# Side-chain preferences of an antibody Fv against a Pseudomonas phage tail assembly chaperone-like protein

The surface covered by this antibody Fv consists largely of loops and strand residues, with acidic side chains set among prolines and other hydrophobic groups. It belongs to a phage tail assembly chaperone-like domain-containing protein from Pseudomonas.

Target sequence: MTEIILFSPSTCGAYLPDVHELDIPDDVVPVFLRNWEALLNELATTPKKIGAGPDGQPILVEPPPFDRATLQSIGLEWRNAQLASTDTLVARHRDELEGSGLTTLTAVQYSDLQMYRQQLRQWPQREEFPSIQYRPQLPDWLSERT

Starting Fv: VH: QVQLQESGPGLVKPSETLSLTCTVSGFSVSKYIWHWVRQAPGKGLEWLGVIFISGYAVYNTPFTSRLTISVDTSKNQFSLKLSSVTAADTAVYYCARQKILALAHWGQGTLVTVSS VL: EIVLTQSPDFQSVTPKEKVTITCRASQSVEIFLHWYQQKPDQSPKLLIKHATKLESGIPSRFSGSGSGTDFTLTINSLEAEDAATYYCQQSLESRSTFGQGTKLEIK

Here is the predicted structure of the unmutated complex.
């Protein structure tokens, strides 16, 4: 049983020494199986990916950043989900006002909610969009409610 | 088709720097792992060092202070510089290409004599 | 440093006979042991890679065996052209090493 795998810096792939020679890249370097397994275990706990160090040995590296269009799509999906998740609170508050007048949200809480929702609607037009650092802030009482 | 050719001065004076170039044809120098090996007259093969695709080099321990291996991608060449030479550095110098850990391709070798 | 020790240093051999050359590593090199042939005034030529795999274009009378620390190169039915010096080399570590060589001569 081989205690060594072959790692290719150009493909960032692992290969077994017994595999067909034509399928193994010319640039492979030997890596002890225990070191490879330790790297895989560490990988399971991070968003990093496998890259190549200077001597061809495998290391963990930061993944490439998303492009602007992808970040914008993620930001829009987040904004739409926030509006959707608060729609029922708005509808309930309005129904309660029309009925008994006794509401689950205070007038201040409802005003905060409406301000948050207006900030969400305006978010894609802001210069800071889609930066996560600058997303509209959820009112504290809202996170605790759900 | 694949050819490796060592070149450089055949005579070097003691205390000076030995400088050799391996010219590669048929392969891109930047995509493979390359070695230098030498052989003193009547002696066995002595491994000198390797340069990885990244440009990082690893040297045989006695040579770590004197030896530099580098790549010039614009000329498709890699090179060896050995400083402070003595008569003990007289040898045939070979360049070689690594293929799946074995040295599958070798240059013809060039004799370098260190003499006053 | 992984030291490779070949045996014998020199052997005078008769054509058509079987020749066995050994290489012992100071520590395990797994299968990353290679054999080279060097004829006078020529560059080394890869014969056997990864302990047992015959390189393309090399006659089938050459074979390799072993793993770990003990390796053997065998020439079945020696031919006159096989007179050369043979070297083993380990590539498990990036600091590679060669054995001291085994010279074969024809009687």
């Amino acid at each position: 049983m081989t205690e060594i795998i072959l790692f290719s810096p150009s493909t960032c792939g692992a290969y077994l020494p017994d595999v067909h020679e034509l399928d193994i890249p010319d640039d492979v370097v030997p890596v002890f199986l225990r070191n490879w397994e330790a790297l895989l275990n560490e990988l399971a706990t991070t968003p990093k990916k496998i890259g190549a160090g200077p001597d061809g040995q495998p290391i963990l590296v930061e993944p490439p950043p998303f492009d602007r269009a992808t970040l914008q799509s993620i930001g829009l999906e987040w904004r739409n989900a926030q509006l959707a998740s608060t729609d029922t609170l708005v509808a309930r508050h309005r129904d309660e006002l029309e009925g008994s007048g006794l509401t689950t949200l205070t007038a201040v809480q409802y005003s905060d909610l409406q301000m948050y929702r207006q900030q969400l609607r305006q978010w894609p037009q802001r210069e800071e969009f889609p930066s996560i650092q600058y997303r509209p802030q959820l009112p504290d009482w809202l996170s605790e409610r759900t | 088709q694949v050819q490796l050719q060592e070149s450089g001065p055949g005579l070097v004076k003691p205390s000076e720097t030995l400088s050799l170039t391996c010219t590669v044809s048929g392969f891109s120098v930047s995509k493979y792992i390359w070695h230098w090996v030498r052989q003193a007259p009547g002696k066995g093969l002595e491994w000198l060092g390797v340069i990885f695709i990244s440009g990082y080099a690893v040297y045989n321990t006695p040579f770590t202070s004197r030896l530099t291996i580098s790549v010039d991608t614009s000329k498709n060449q890699f090179s060896l510089k050995l400083s402070s030479v003595t008569a003990a550095d007289t040898a045939v110098y070979y360049c070689a290409r690594q293929k799946i850990l074995a040295l599958a391709h070798w240059g013809q070798g060039t004799l370098v004599t260190v003499s006053s | 440093e992984i030291v490779l020790t070949q045996s014998p240093d020199f052997q005078s051999v008769t054509p058509k006979e079987k020749v066995t050359i050994t290489c012992r590593a100071s520590q395990s090199v797994e299968i990353f042991l290679h054999w080279y042939q060097q004829k006078p005034d020529q560059s080394p030529k890869l014969l056997i890679k990864h302990a047992t795999k015959l390189e393309s274009g090399i006659p089938s009378r050459f074979s390799g065996s072993g793993s770990g620390t003990d390796f053997t190169l065998t020439i079945n039915s020696l031919e006159a052209e096989d007179a050369a010096t043979y070297y083993c080399q380990q590539s498990l570590e990036s600091r590679s090493t060669f054995g001291q060589g085994t010279k074969l001569e024809i009687k």

HC and LC denote the binder's heavy and light chains, each numbered sequentially rather than by an antibody scheme. Every step is compared with the baseline, the best design up to that point. All structures and outcomes come from computation, with no assay behind them.

## 1. HC Ser54Val and HC Leu101Trp

HC Ser54, in CDR-H2, rests against target Pro54 and hydrogen bonds to its backbone, while HC Leu101, in CDR-H3, contacts target Pro30. Under the mutations to valine and tryptophan, binding is predicted to be far worse, and the starting design remains the baseline.

The variant cannot be placed reliably on the target, so its contacts are unknown. Valine lacks the serine hydroxyl and tryptophan may be too bulky for the leucine site, but either or both could be responsible.

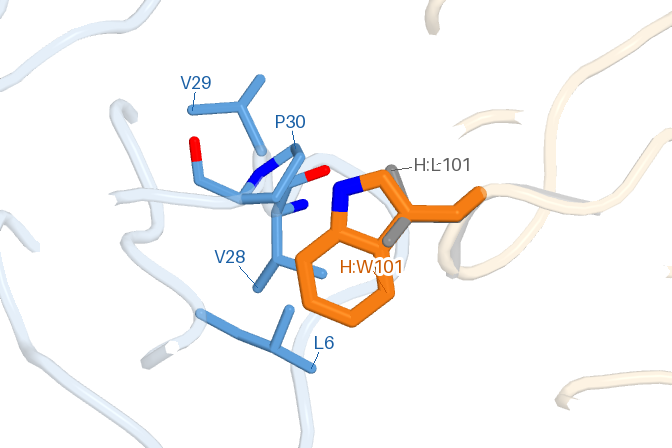
HC Leu101Trp, laid onto the earlier pose near target Leu6, Val28, Val29 and Pro30, with the old side chain gray, the new one orange and the target blue. These views use one predicted model apiece and draw its polar contacts as dashes; some don't hold up in repeat predictions, and the text doesn't count them.

## 2. HC Val58Leu and LC Glu30Tyr

HC Val58, in CDR-H2, has no consistent target contact. LC Glu30, in CDR-L1, touches target Ile4 and lies near the similarly charged target Glu3. Checked in silico, the pair looks like an upgrade, and both mutations enter the baseline.

LC Tyr30 hydrogen bonds to target Glu3 and lies against target Glu3, Ile4 and Phe32, although LC Leu92 loses its contact with target Ile4. HC Leu58 stays clear of the target. Replacing charge repulsion with aromatic packing is the likely benefit, but the two mutations are not tested separately.

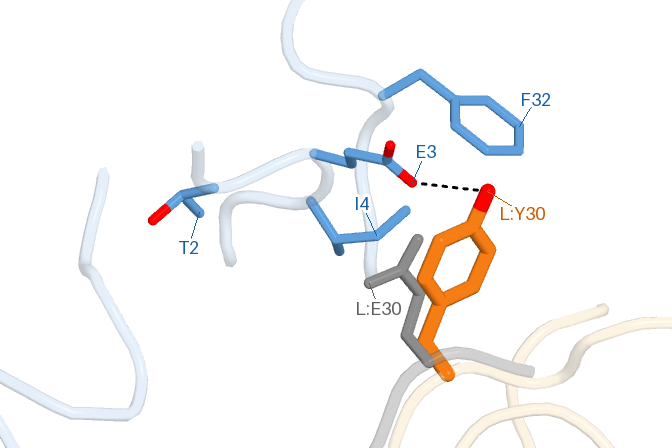
LC Glu30Tyr beside target Thr2, Glu3, Ile4 and Phe32.

## 3. HC Ala104Asp

HC Ala104 lies in CDR-H3 and makes no lasting contact with the target. With aspartate here, the interaction is predicted to be favoured, and the mutation is carried forward.

The aspartate does not engage the target either. Elsewhere, HC Tyr32 gains a hydrogen bond to target Asp26, HC Arg97 loses its salt bridge to that residue, and HC Ile33 loses its packing against target Asp27. An indirect effect on loop conformation is plausible, but these contacts do not by themselves explain the gain.

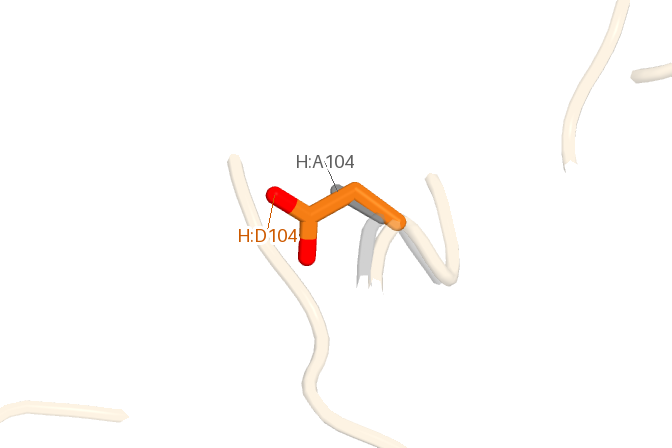
HC Ala104Asp, with no target residue near enough to be drawn.

## 4. HC Phe52Tyr and HC Ile53Pro

These CDR-H2 neighbours meet different target loops: HC Phe52 touches target Asp55, and HC Ile53 touches target Asp27. For the double variant, we would expect binding to be weaker than the baseline's, so it is set aside.

HC Tyr52 keeps the contact with target Asp55, whereas HC Pro53 has no stable partner. Suspicion falls on the proline, which also constrains the backbone, though this step alone cannot separate the two.

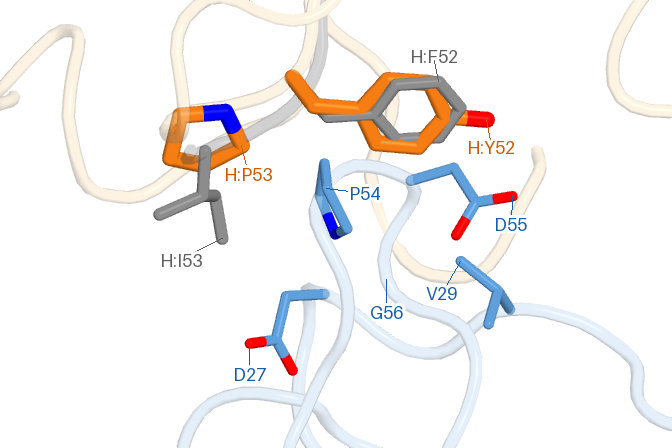
HC Phe52Tyr and HC Ile53Pro near target Asp27, Val29, Pro54 and Asp55.

## 5. LC Tyr30Trp

In the model of the current baseline, LC Tyr30 leans on target Ile4. The tryptophan variant is computationally annotated as affinity-lowering, and tyrosine stays.

Tryptophan reaches target Glu3, Ile4 and Phe32, so a shortage of contacts does not explain the result. It lacks the hydroxyl that may link tyrosine to target Glu3, but that hydrogen bond appears in only some models of the tyrosine designs, leaving the explanation tentative.

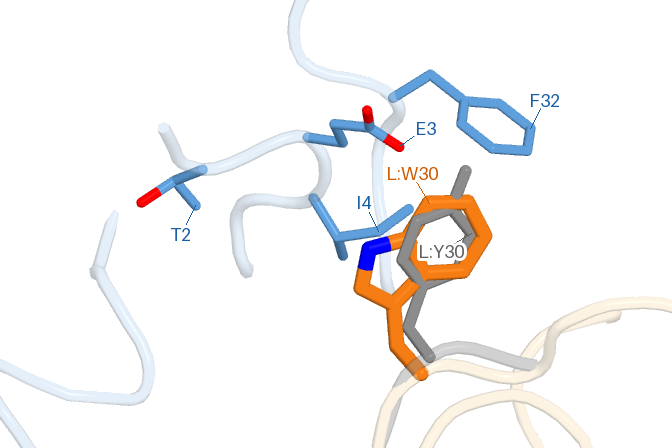
LC Tyr30Trp beside target Thr2, Glu3, Ile4 and Phe32.

## 6. HC Ile33His

HC Ile33, in CDR-H1, now only grazes target Asp27 and Val29. Under Ile33His, modelled binding to the target is better, and histidine joins the baseline.

HC His33 sits against target Asp27 and hydrogen bonds to its backbone, while HC Ile53 gains a contact with target Pro9. The polar ring probably suits this loop because it can satisfy a backbone group that a hydrocarbon side chain cannot.

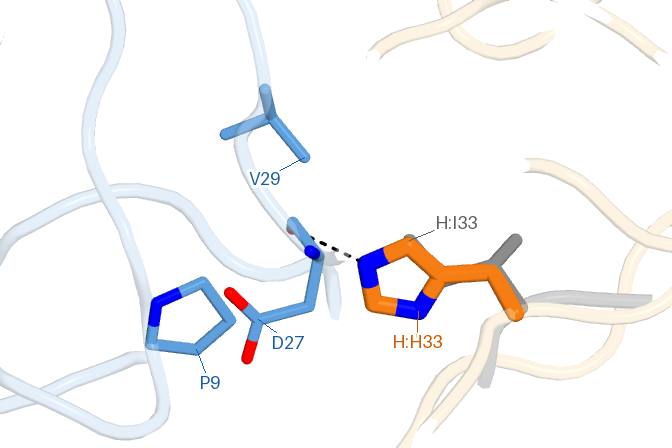
HC Ile33His with target Pro9, Asp27 and Val29.

## 7. HC Tyr32Asn

HC Tyr32, in CDR-H1, meets target Asp26 through both packing and a hydrogen bond. Checked in silico, asparagine appears to make little difference, and the baseline stands.

HC Asn32 loses the hydrogen bond but touches both target Asp26 and Asp27, and HC Ile100 picks up target Val28. Either the new contacts offset the loss or the bond contributes little.

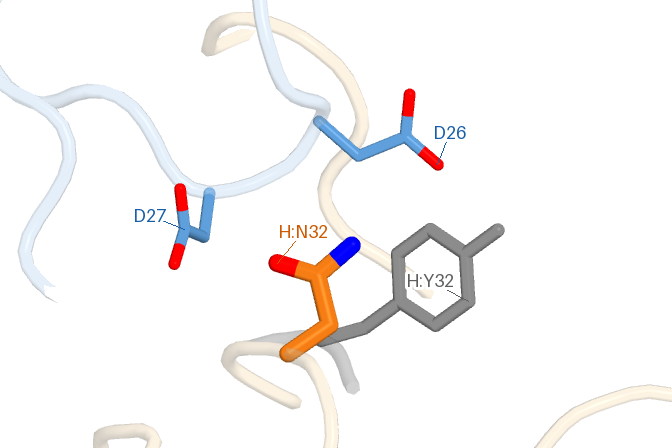
HC Tyr32Asn next to target Asp26 and Asp27.

## 8. HC Ile53Val

HC Ile53 now spans target Pro9 and Asp27. In the valine variant, interaction with the target is predicted to be essentially unaffected, and isoleucine is retained.

Valine, one carbon smaller, keeps target Pro9 and gives up target Asp27. This suggests that the second contact is dispensable in this baseline.

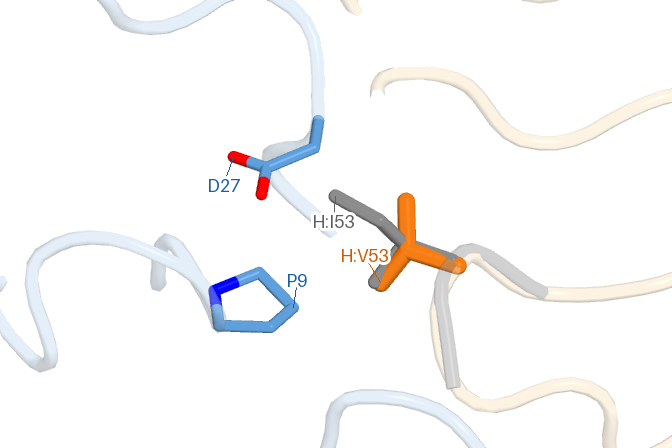
HC Ile53Val with target Pro9 and Asp27.

## 9. HC Phe52Tyr

HC Phe52, which lies against target Asp55, is now mutated on its own. For this variant, we would expect binding on par with the baseline's, and phenylalanine stays.

Tyrosine makes the same contact, and its hydroxyl finds no target partner. This neutrality points to HC Ile53Pro as the liability in step 4, although the baseline has since acquired HC His33.

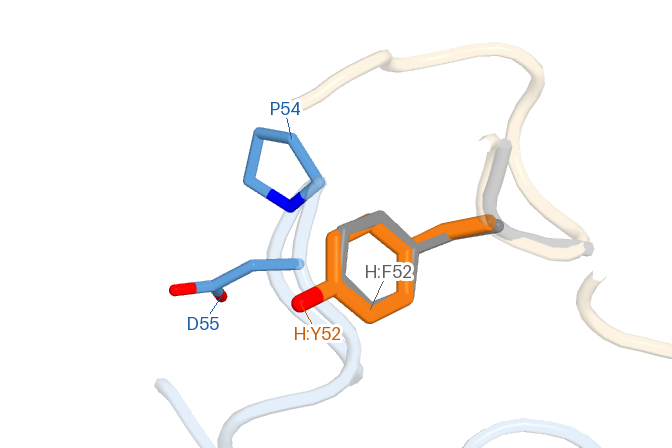
HC Phe52Tyr beside target Pro54 and Asp55.

## 10. LC Ile31Glu

LC Ile31, in CDR-L1, makes only glancing contact with target Pro17. The prediction classes Ile31Glu as affinity-preserving, and the baseline is unchanged.

Glutamate is just as peripheral. LC Phe32 gains a contact with target Pro17, while LC Lys53 loses its salt bridge to target Glu21. A position at the rim of the interface probably leaves the new charge exposed to solvent.

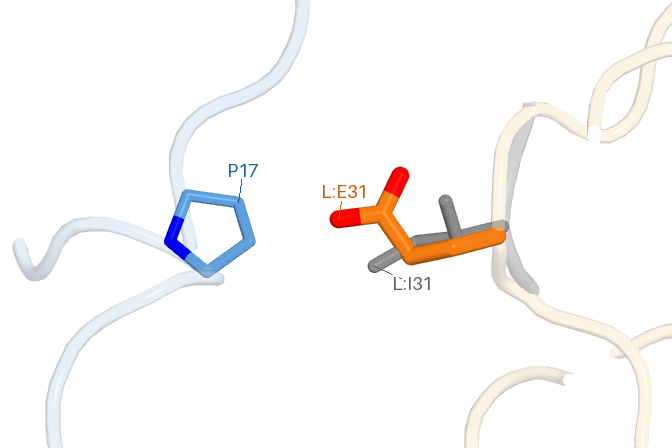
LC Ile31Glu near target Pro17.

## 11. HC Tyr32His

Histidine replaces the tyrosine that contacts and hydrogen bonds to target Asp26. Under this mutation, computed binding is about the same, and HC Tyr32 remains.

HC His32 reproduces both interactions. Together with step 7, this suggests that the position accepts polar side chains of several sizes.

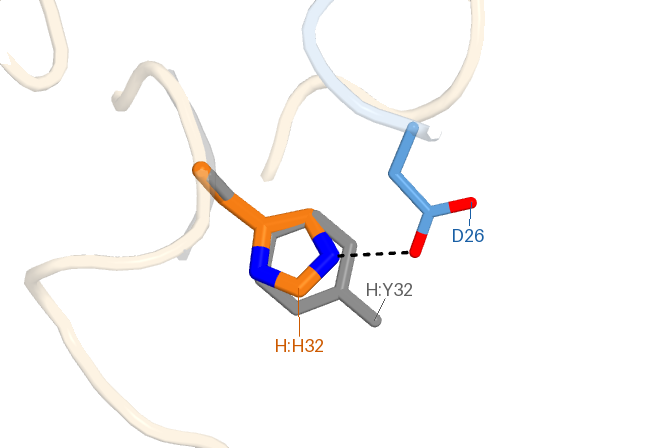
HC Tyr32His next to target Asp26.

## 12. HC Phe52Asn

The ring of HC Phe52, resting on target Asp55, is exchanged for a small amide. Checked in silico, the mutation looks like a downgrade and is not kept.

HC Asn52 hydrogen bonds to the backbone of target Pro54 but no longer covers target Asp55, and HC Ser54 loses its packing against target Pro54. Since tyrosine is tolerated, an aromatic surface seems to be worth more here than the added bond.

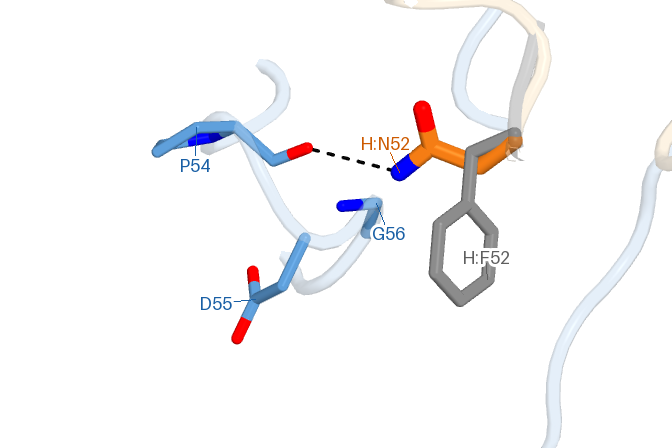
HC Phe52Asn with target Pro54, Asp55 and Gly56.

## 13. HC His33Glu

HC His33 touches target Asp27 and hydrogen bonds to its backbone. With glutamate in its place, the interaction is predicted to be disfavoured, so histidine stays.

HC Glu33 loses the bond and scarcely reaches target Asp27, and HC Ile53 parts from target Pro9. The contacts gained in step 6 are thus undone, and a carboxylate is probably also unwelcome beside this acidic loop.

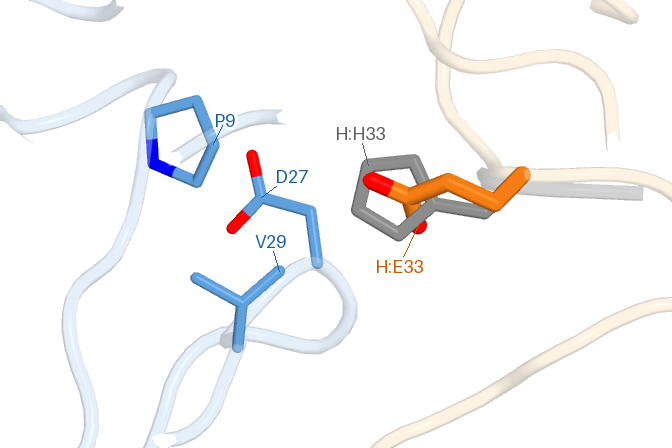
HC His33Glu with target Pro9, Asp27 and Val29.

## 14. HC Ile53Leu

HC Ile53, in contact with target Pro9 and Asp27, is replaced by its isomer. For the leucine variant, we would expect binding comparable to the baseline's, and isoleucine is kept.

Leucine preserves both contacts. Taken with valine, it implies that the exact shape of the aliphatic chain matters little.

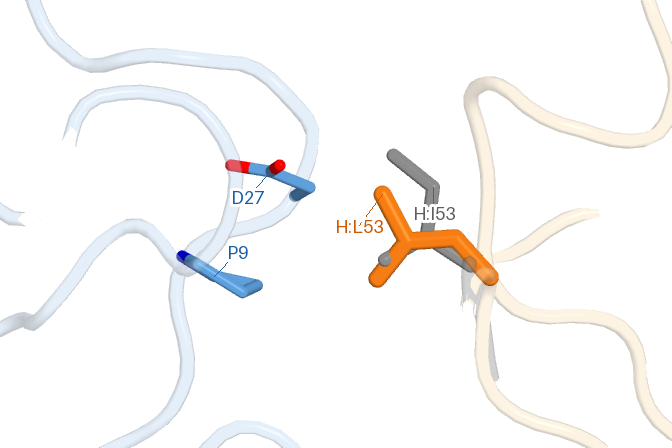
HC Ile53Leu beside target Pro9 and Asp27.

## 15. HC Lys99His

HC Lys99, in CDR-H3, lies against target Asp26. The histidine variant is annotated as lowering predicted affinity and is not adopted.

HC His99 keeps the contact and adds a hydrogen bond to target Asp26, while HC Leu101 gains target Val29, so the contacts do not account for the decline. Histidine is mostly uncharged at neutral pH, and the lysine's charge may help near the acidic loop even without a salt bridge.

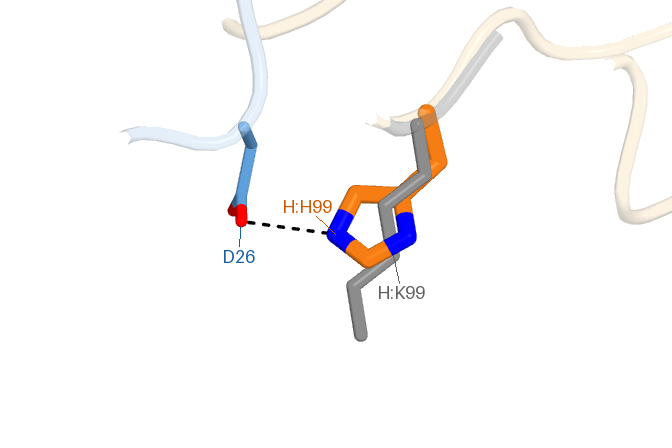
HC Lys99His next to target Asp26.

## 16. HC Lys99Phe

The same lysine, adjoining target Asp26, now becomes phenylalanine. Under Lys99Phe, binding is predicted to be worse, and lysine remains.

The ring still touches target Asp26. HC Leu101 gains target Val28, and HC Ile53 loses target Asp27. Both replacements of the lysine are consistent with a preference for positive charge, although both also put a rigid ring in place of a flexible chain.

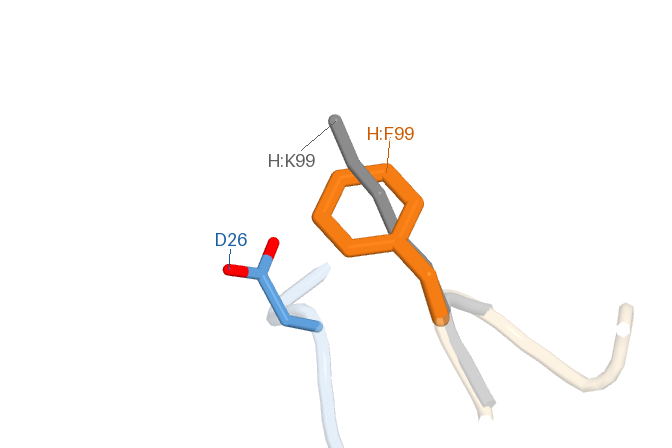
HC Lys99Phe next to target Asp26.

## The final design and what the target favours

The best design is the baseline established in step 6, carrying HC Ile33His, HC Val58Leu, HC Ala104Asp and LC Glu30Tyr. It is predicted to bind far better than the starting Fv, and its interface is modelled with confidence.

Final Fv: VH: QVQLQESGPGLVKPSETLSLTCTVSGFSVSKYHWHWVRQAPGKGLEWLGVIFISGYALYNTPFTSRLTISVDTSKNQFSLKLSSVTAADTAVYYCARQKILALDHWGQGTLVTVSS VL: EIVLTQSPDFQSVTPKEKVTITCRASQSVYIFLHWYQQKPDQSPKLLIKHATKLESGIPSRFSGSGSGTDFTLTINSLEAEDAATYYCQQSLESRSTFGQGTKLEIK

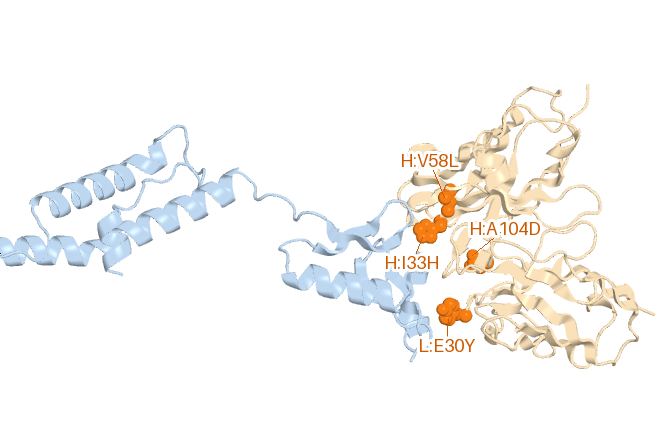
The final complex, with the target pale blue, the binder pale orange and the side chains that differ from the start as orange spheres.

Around target Asp26 and Asp27, the predictions favour histidine at HC 33 for its bond to the target backbone, lysine at HC 99, and tyrosine, histidine or asparagine at HC 32. HC Ile100 adds a backbone-to-backbone hydrogen bond with target Asp26 and touches target Ile24, while HC Leu101 covers target Pro30. Aspartate at HC 104 appears to help indirectly.

Against target Pro54 and Asp55, they favour an aromatic ring at HC 52, alongside HC Ser54 and Tyr56. Isoleucine, leucine or valine serves at HC 53, facing target Pro9. Tyrosine is the preferred residue tried at LC 30, beside target Glu3 and Ile4. LC Phe32 covers target Ile4 and Leu6, and LC Lys53 forms a salt bridge with target Glu21.

The predictions disfavour glutamate at HC 33 and probably at LC 30, tryptophan at LC 30, asparagine at HC 52, and histidine or phenylalanine at HC 99. They also weigh against combining HC Val54 with HC Trp101, and probably against proline at HC 53. On this surface, an extra modelled hydrogen bond does not reliably repay the loss of an aromatic face or a complementary charge.